# Tuning a nanobody against a bacterial nucleotidyltransferase domain

The starting design is a 121-residue nanobody that sits against a helix and the neighboring strand and loop of a bacterial polymerase beta nucleotidyltransferase domain-containing protein. All structures and binding outcomes here are computed, not measured.

Target sequence: MKKVKNYEIYNLVKQIVRIIRRYIPDKNYKIYLYGSWMKGNALPNSDIDIAIYGQTEVDALIMIKIKDEIENLPTLRSIDLIDLNLVSENFKVSILQKGEKVDG

Starting nanobody: EVQLVESGGRLVRTGGSLRLSCAASGRTSSIIAMGWFRQAPGKEREVVAAIDIRTGSTWHADFVKGRFTISRDNAKNTVYLQMNSLKPEDTAVYYCAALWADPYYSNKFYWGQGTQVTVSS

Modelled complex:
């Protein structure tokens, strides 16, 4: 039962990565899982926090399409997607150091 | 921190026209893009059109090209969707959304409550 819940989360993250890669096939844009899942204090119903980072910010129109498709995933969890080019340097560094790279 | 209010949805006949408005209020200076989405009963929500608020660049879904046009006001806090040559399959709740990004806070995605568009035969 606990392995099934953990497997569900990893499968959801894989689905999110597949969505992102349809719009951003360039592997120089790295994808990270961060937040409570990486701090080791995730609860069974915890949200999924995803960050993307490349040489320049992701086109805002592309981000709108990605966020819409992620919102359509069949899950009750909140899924947050951020672009590290659009956050503070301290927050970016924290995610790059403590997050788990899940693609790229 | 940002509120979006759609207006203009109503009943129109096939072939008719309609203009939707979405007014943003609150901390609007950090909005970088806005878009229109729609959801018909029993269907998934889909993006209709989007505009980069910083550059004015636009995108329209293929199923509305030539019929719908997204635009913005000079203050960049209201976007419009001009809908021409309406068809019954355009019947849906239309939602406005905004991509908000502040380098000292975060990226956020805000939704309006929606406005109903109904296209009759």
């Amino acid at each position: 039962m606990k392995k099934v819940k953990n497997y569900e989360i990893y499968n959801l993250v894989k689905q999110i990565v597949r969505i992102i890669r349809r719009y951003i096939p360039d592997k120089n844009y790295k994808i990270y899982l961060y937040g409570s899942w990486m701090k080791g204090n995730a609860l069974p119903n915890s949200d999924i926090d995803i960050a993307i980072y490349g040489q320049t910010e992701v086109d805002a129109l592309i981000m709108i399409k990605i966020k819409d498709e992620i919102e359509n995933l069949p899950t009750l969890r909140s899924i947050d997607l951020i672009d590290l080019n659009l956050v503070s340097e301290n927050f970016k560094v924290s995610i790059l150091q403590k997050g788990e790279k899940v693609d790229g | 921190e940002v509120q979006l209010v759609e207006s203009g949805g109503r009943l129109v006949r096939t072939g008719g026209s309609l203009r939707l408005s979405c007014a943003a209020s609150g901390r609007t200076s950090s909005i970088i893009a806005m878009g229109w989405f729609r959801q018909a009963p029993g269907k998934e929500r889909e993006v209709v059109a989007a505009i980069d608020i910083r550059t004015g660049s636009t995108w329209h879904a293929d199923f509305v090209k030539g019929r719908f046009t997204i635009s913005r006001d000079n203050a960049k806090n209201t976007v419009y969707l001009q809908m021409n040559s309406l068809k019954p399959e355009d019947t849906a709740v239309y939602y406005c959304a905004a991509l908000w990004a502040d380098p000292y806070y975060s990226n956020k995605f805000y939704w309006g409550q929606g406005t109903q568009v109904t296209v009759s035969s």

Numbering is sequential along each chain, not by an antibody scheme. Binder I32, A33, F37, L99 and F109 cover the target helix around A60, I64 and K67. Binder R54 forms a salt bridge with target E57, while binder R45 pairs with target D68 and E71. CDR3 also reaches the target stretch from I82 to S88.

## CDR2 and the tip of CDR3

One would expect the R54G variant to bind the target much more weakly than the starting design. Glycine leaves this CDR2 position with no side chain to reach target E57, and binder N107 also loses its hydrogen bond to the target L86 backbone. The missing charge pair is the likeliest cause.

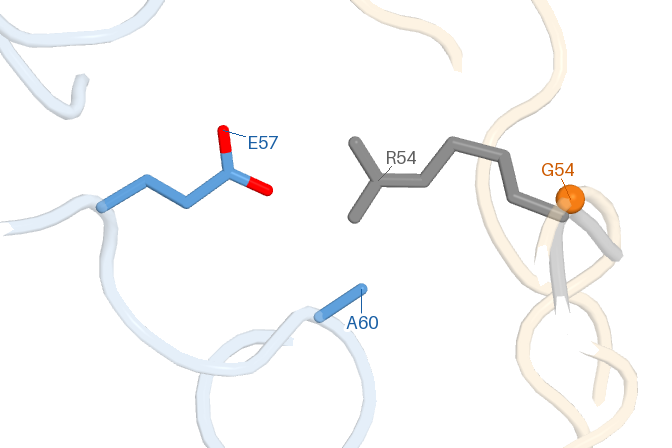
R54G near target E57 and A60, with the old side chain gray, the new one orange and target residues blue. In every panel, a dashed line is a polar contact in that particular model; only those that persist from model to model count as bonds in the text.

Taken as a pair, D102N+S106G appears to favor binding in the prediction. Both CDR3 positions only graze the target before and after, so the benefit may be indirect, through loop shape or charge. Binder L99 shifts from target K67 to M63, and binder A50 and Y104 pick up target L61 and S88, respectively. Neither substitution can be credited alone, and both enter the working design.

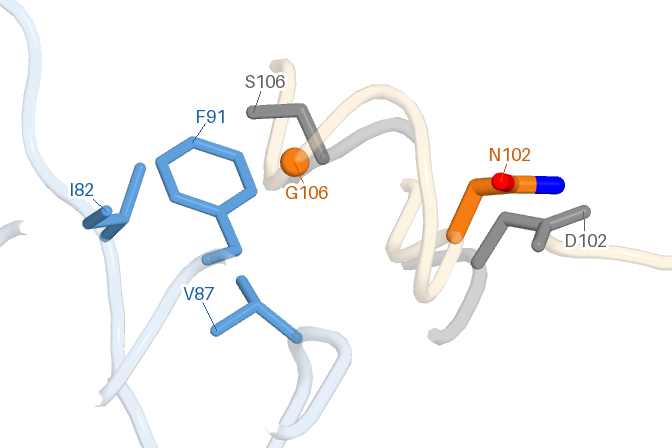
D102N+S106G with target I82, V87 and F91.

P103K: essentially no change in predicted binding. Lysine rests against target V87 where proline met S88, but the hydrogen bond to S88 survives. That bond joins two backbones, which may explain the tolerance. The working design keeps proline.

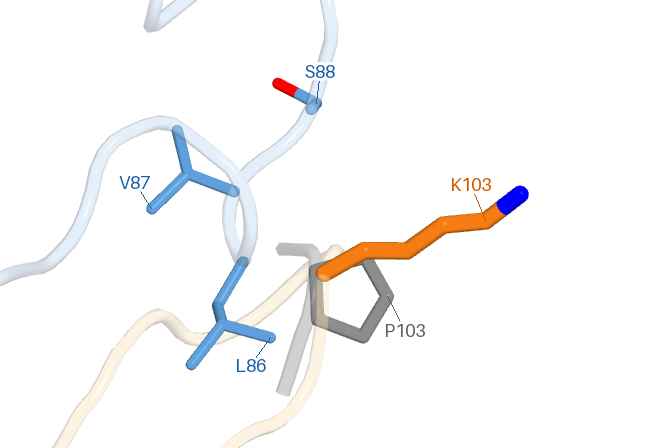
P103K beside target L86, V87 and S88.

R54K probably leaves the binder holding the target less tightly, going by the prediction. Lysine keeps the positive charge but loses the salt bridge to target E57, suggesting that arginine's longer reach and forked guanidinium group matter. R54 stays.

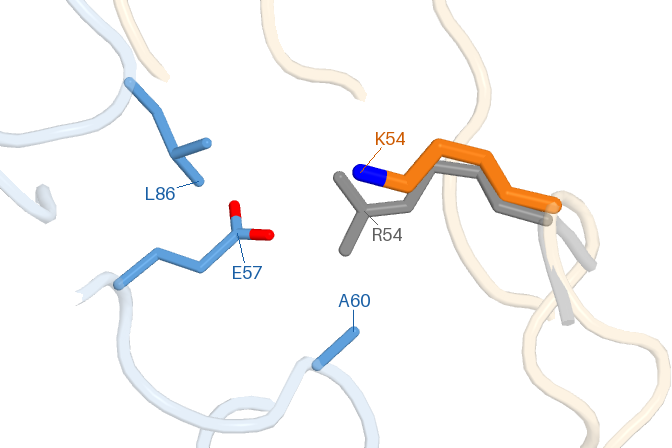
R54K with target E57, A60 and L86.

With R54K+P103L+N107D installed, the nanobody is predicted to be a roughly equivalent binder. The bridge to target E57 goes again, but binder D107 makes a new one with target K67, and binder L103 lies against target V87 and S88. Since R54K alone costs something, the CDR3 substitutions seem to compensate between them. None is carried forward.

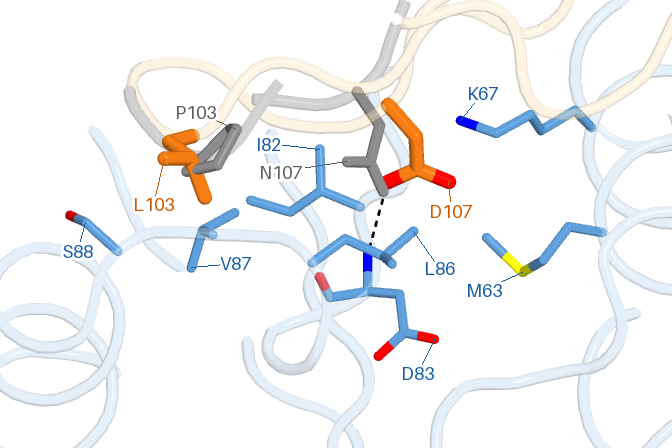
P103L and N107D among target K67, D83, V87 and S88.

For this binder, S57L+N107D is predicted to hinder binding and is dropped. In CDR2, L57 only brushes target L61, where serine had no steady contact. Binder D107 keeps the hydrogen bond to the target D83 backbone, but loses target L86 and this time forms no salt bridge. An unpaired charge beside hydrophobic target I82 could be costly, although the two substitutions are not separated.

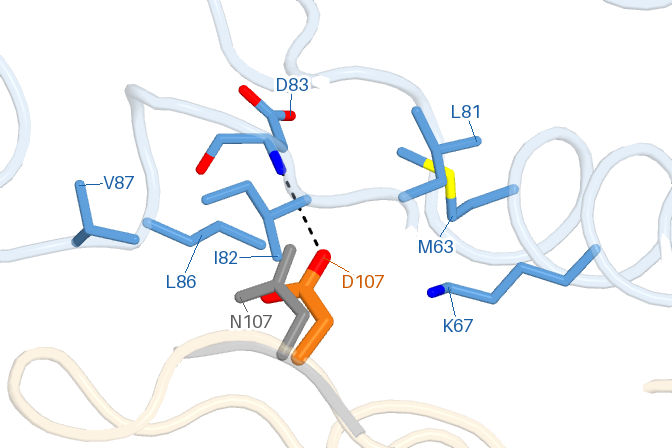
N107D with target K67, I82, D83 and L86.

## The loops around the target helix

One would expect the M34L variant to bind about as tightly as the working design. This CDR1 position goes from no steady contact to a glancing one with target I64, so it seems peripheral. Binder A33 gains contact with target I64 while binder A50 and W111 lose contacts. M34 stays.

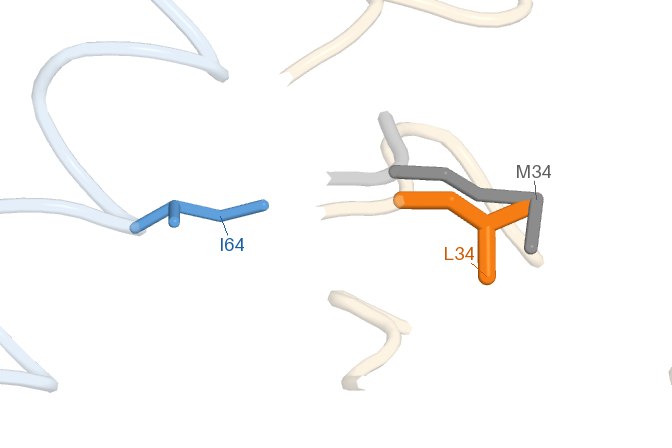
M34L near target I64.

Taken on its own, A101Y appears to disfavor binding in the model. Alanine touches target L86, while tyrosine also reaches I82 and D83 and hydrogen-bonds to the D83 backbone. Binder N107 loses its own bond there, and binder L99 leaves target M63. The large ring may disturb CDR3 more than its contacts repay, so alanine stays.

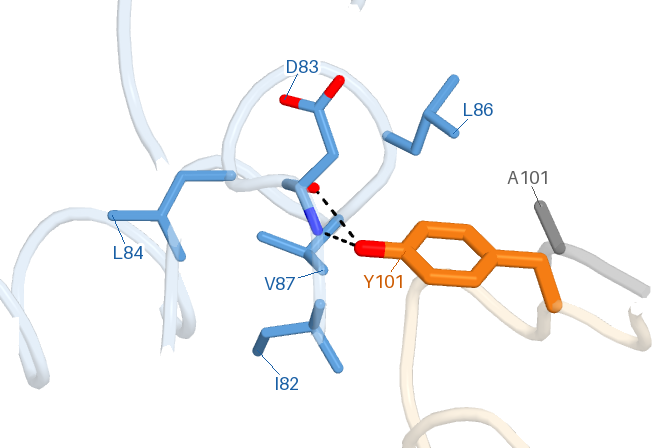
A101Y against target I82, D83 and L86.

R54Y+W59E+Y104V: a much worse binder, as modelled. Binder E59 replaces tryptophan's packing on target K65 with a salt bridge and touches target L61. However, binder Y54 and V104 lose hold of target E57 and S88, respectively. The new charge pair evidently cannot rescue the combination, which is discarded without a single culprit being identified.

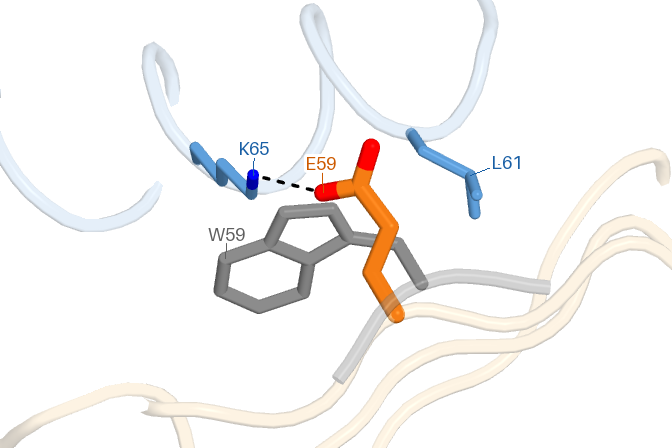
W59E beside target L61 and K65.

A50K+R54A+N102S is expected to leave the binder holding the target far less tightly. No reliable pose emerges, so the new contacts are unknown. Alanine cannot replace arginine's bridge to target E57, and lysine may fit poorly where binder A50 met target L61, but these are inferences. The working design is unchanged.

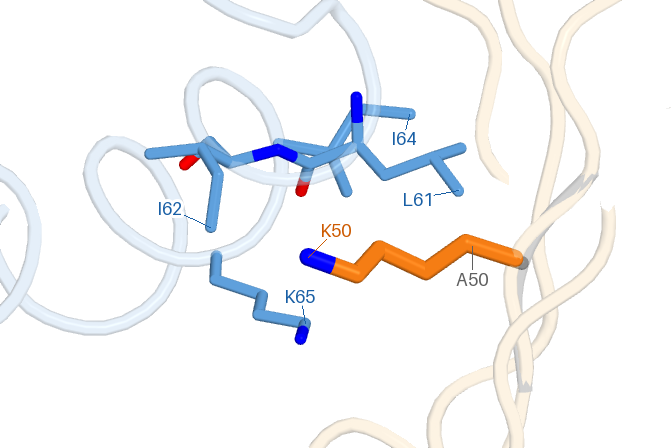
A50K, laid onto the earlier design's pose, near target L61, I64 and K65.

## The helix face and neighboring strand

With F109L installed, the nanobody is predicted to be a superior binder. At the base of CDR3, phenylalanine touches target M63, I64, K67 and L81, whereas leucine keeps just I64 and K67. Binder L99 moves from target M63 to K67, and binder N107 gains a backbone hydrogen bond with that lysine. The smaller hydrophobic side chain may let its neighbors settle better. F109L joins the working design.

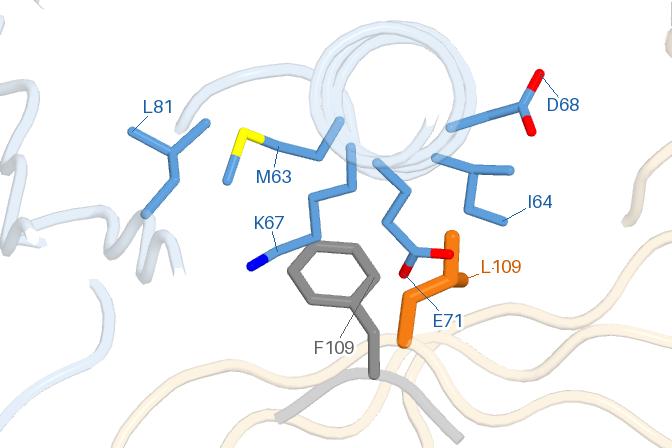
F109L among target M63, I64, K67 and L81.

For this binder, P103R+N107L is about binding-neutral in the prediction. Binder R103 preserves the backbone bond to target S88. Binder L107 gives up the hydrogen bond to target D83 for packing against M63 and K67, plausibly an even trade. The pair is not adopted here.

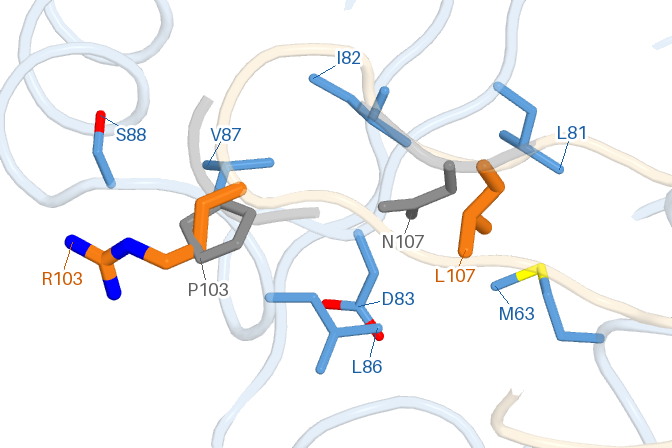
P103R+N107L with target M63, I82, D83 and S88.

One would expect the I32V+A50F variant to bind far more weakly than the working design. The shorter V32 in CDR1 no longer reaches target A60, and binder F50 meets target I64 where alanine met L61. Lost packing, excess bulk against the helix or both could be responsible. Neither substitution is kept.

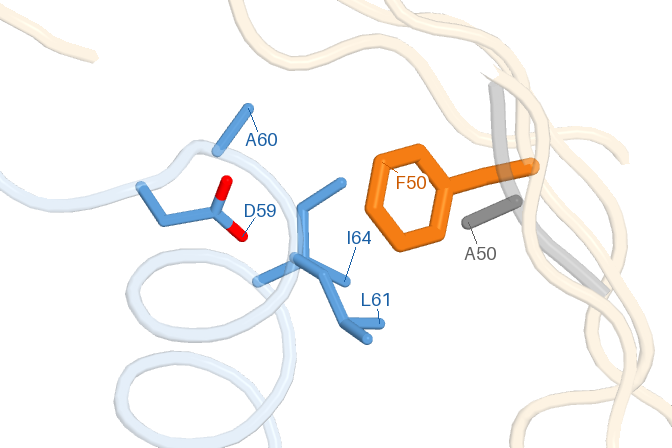
A50F near target A60, L61 and I64.

Taken together, R54K+W59V appears to disfavor binding in the model and is set aside. Binder K54 only skims target E57, and binder V59 touches target L61 instead of lying along K65 as tryptophan does. R54K was already unfavorable alone, so valine's share is unclear.

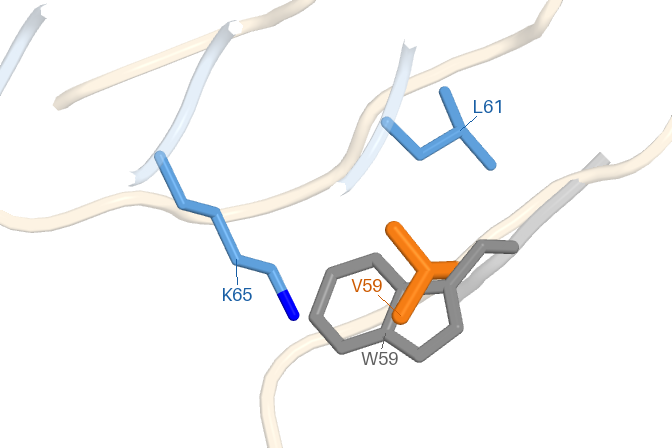
W59V beside target L61 and K65.

## CDR3 along the target strand and loop

N107L: no appreciable change in predicted binding. Asparagine's hydrogen bonds with target K67 and D83 give way to leucine's packing against target M63, L81 and I82. This site seems to accept either polar or hydrophobic contacts, and the working design is unchanged.

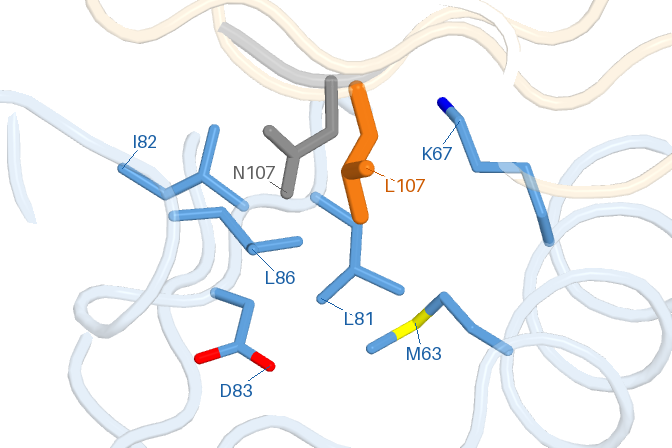
N107L among target M63, L81, I82 and D83.

P103R+G106P+N107L probably leaves the binder holding the target more tightly, according to the prediction. Where glycine hardly reaches target I82, proline rests on both D80 and I82. Binder L107 contacts target M63 and L81 and forms a main-chain hydrogen bond with L81, while binder R103 keeps the bond to target S88.

Because P103R+N107L was neutral on the same working design, G106P makes the difference in this background. Its rigid ring may hold the loop against the strand. All three substitutions are carried forward.

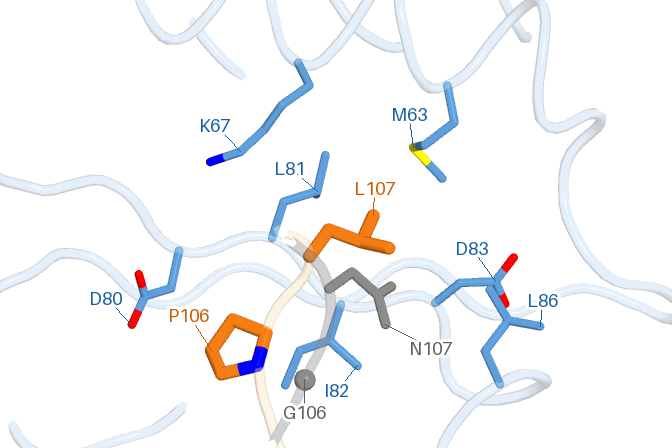
G106P and N107L along target M63, D80, L81 and I82.

With R103M+Y104V+P106F installed, the nanobody is expected to be a far inferior binder. Binder M103 and V104 have no steady target contact, so the backbone bond to target S88 disappears. Binder F106 merely grazes target L81 and I82. The loop seems to lose its seating, though no single substitution can be blamed, and the variant is dropped.

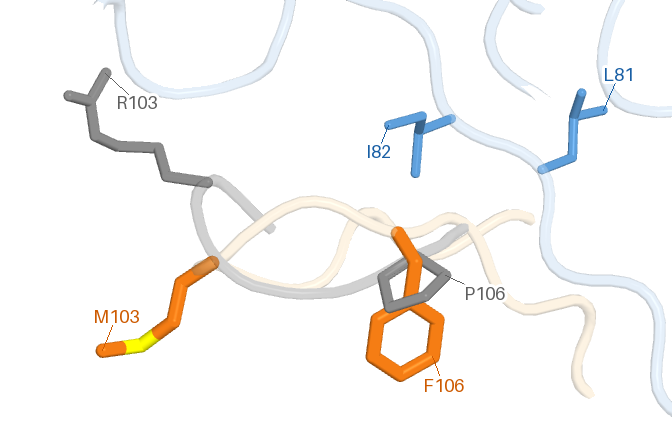
R103M and P106F near target L81 and I82, with the old binder laid onto the new pose.

For this binder, A33M+L99Y+R103L is predicted to hinder binding severely and is not kept. The variant cannot be placed with confidence, so contacts cannot explain the result. Binder A33 had rested on target A60, and binder L99 on target M63, I64 and K67, so enlarging both may crowd the helix.

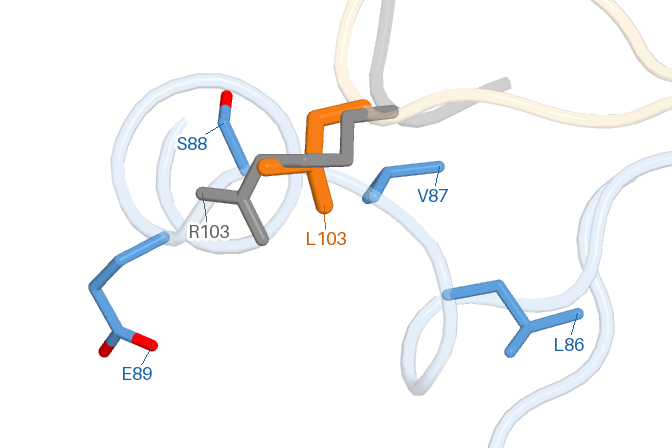
R103L with target L86, V87, S88 and E89.

## What the target wants across the interface

The best design overall carries D102N+P103R+S106P+N107L+F109L, all in CDR3, and is predicted to bind far better than the starting design.

Final nanobody: EVQLVESGGRLVRTGGSLRLSCAASGRTSSIIAMGWFRQAPGKEREVVAAIDIRTGSTWHADFVKGRFTISRDNAKNTVYLQMNSLKPEDTAVYYCAALWANRYYPLKLYWGQGTQVTVSS

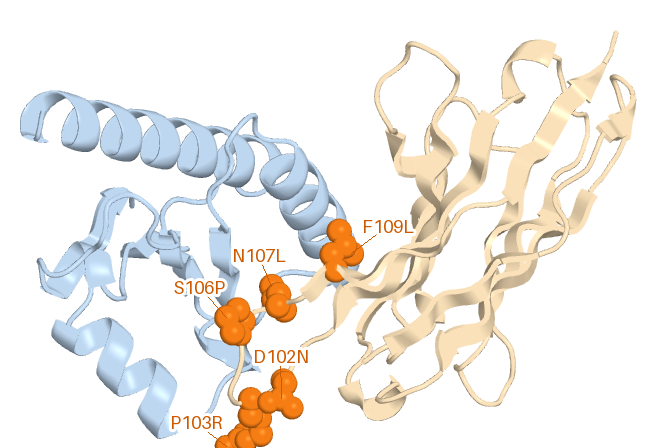
The final complex, with the target pale blue, the binder pale orange and side chains that differ from the start as orange spheres.

The predictions favor hydrophobic cover over the target helix from A60 to D68, supplied by binder I32, A33, F37, W59, L99 and L109, with leucine preferred to phenylalanine at 109. Arginines flank that cover, with binder R45 pairing with target D68 and binder R54 with target E57. No replacement tried at 54 keeps that bridge, not even lysine.

Along the target strand from D80 to I82, the predictions favor binder proline at 106 alongside leucine at 107. Binder position 103 accepts several side chains while its backbone stays bonded to target S88, which binder Y104 also touches. The predictions argue against replacing binder R54 or putting tyrosine at 101. Less certainly, since these came in combinations, they also argue against added bulk at binder 33, 50, 99 and 106, and against valine at 32 or 104.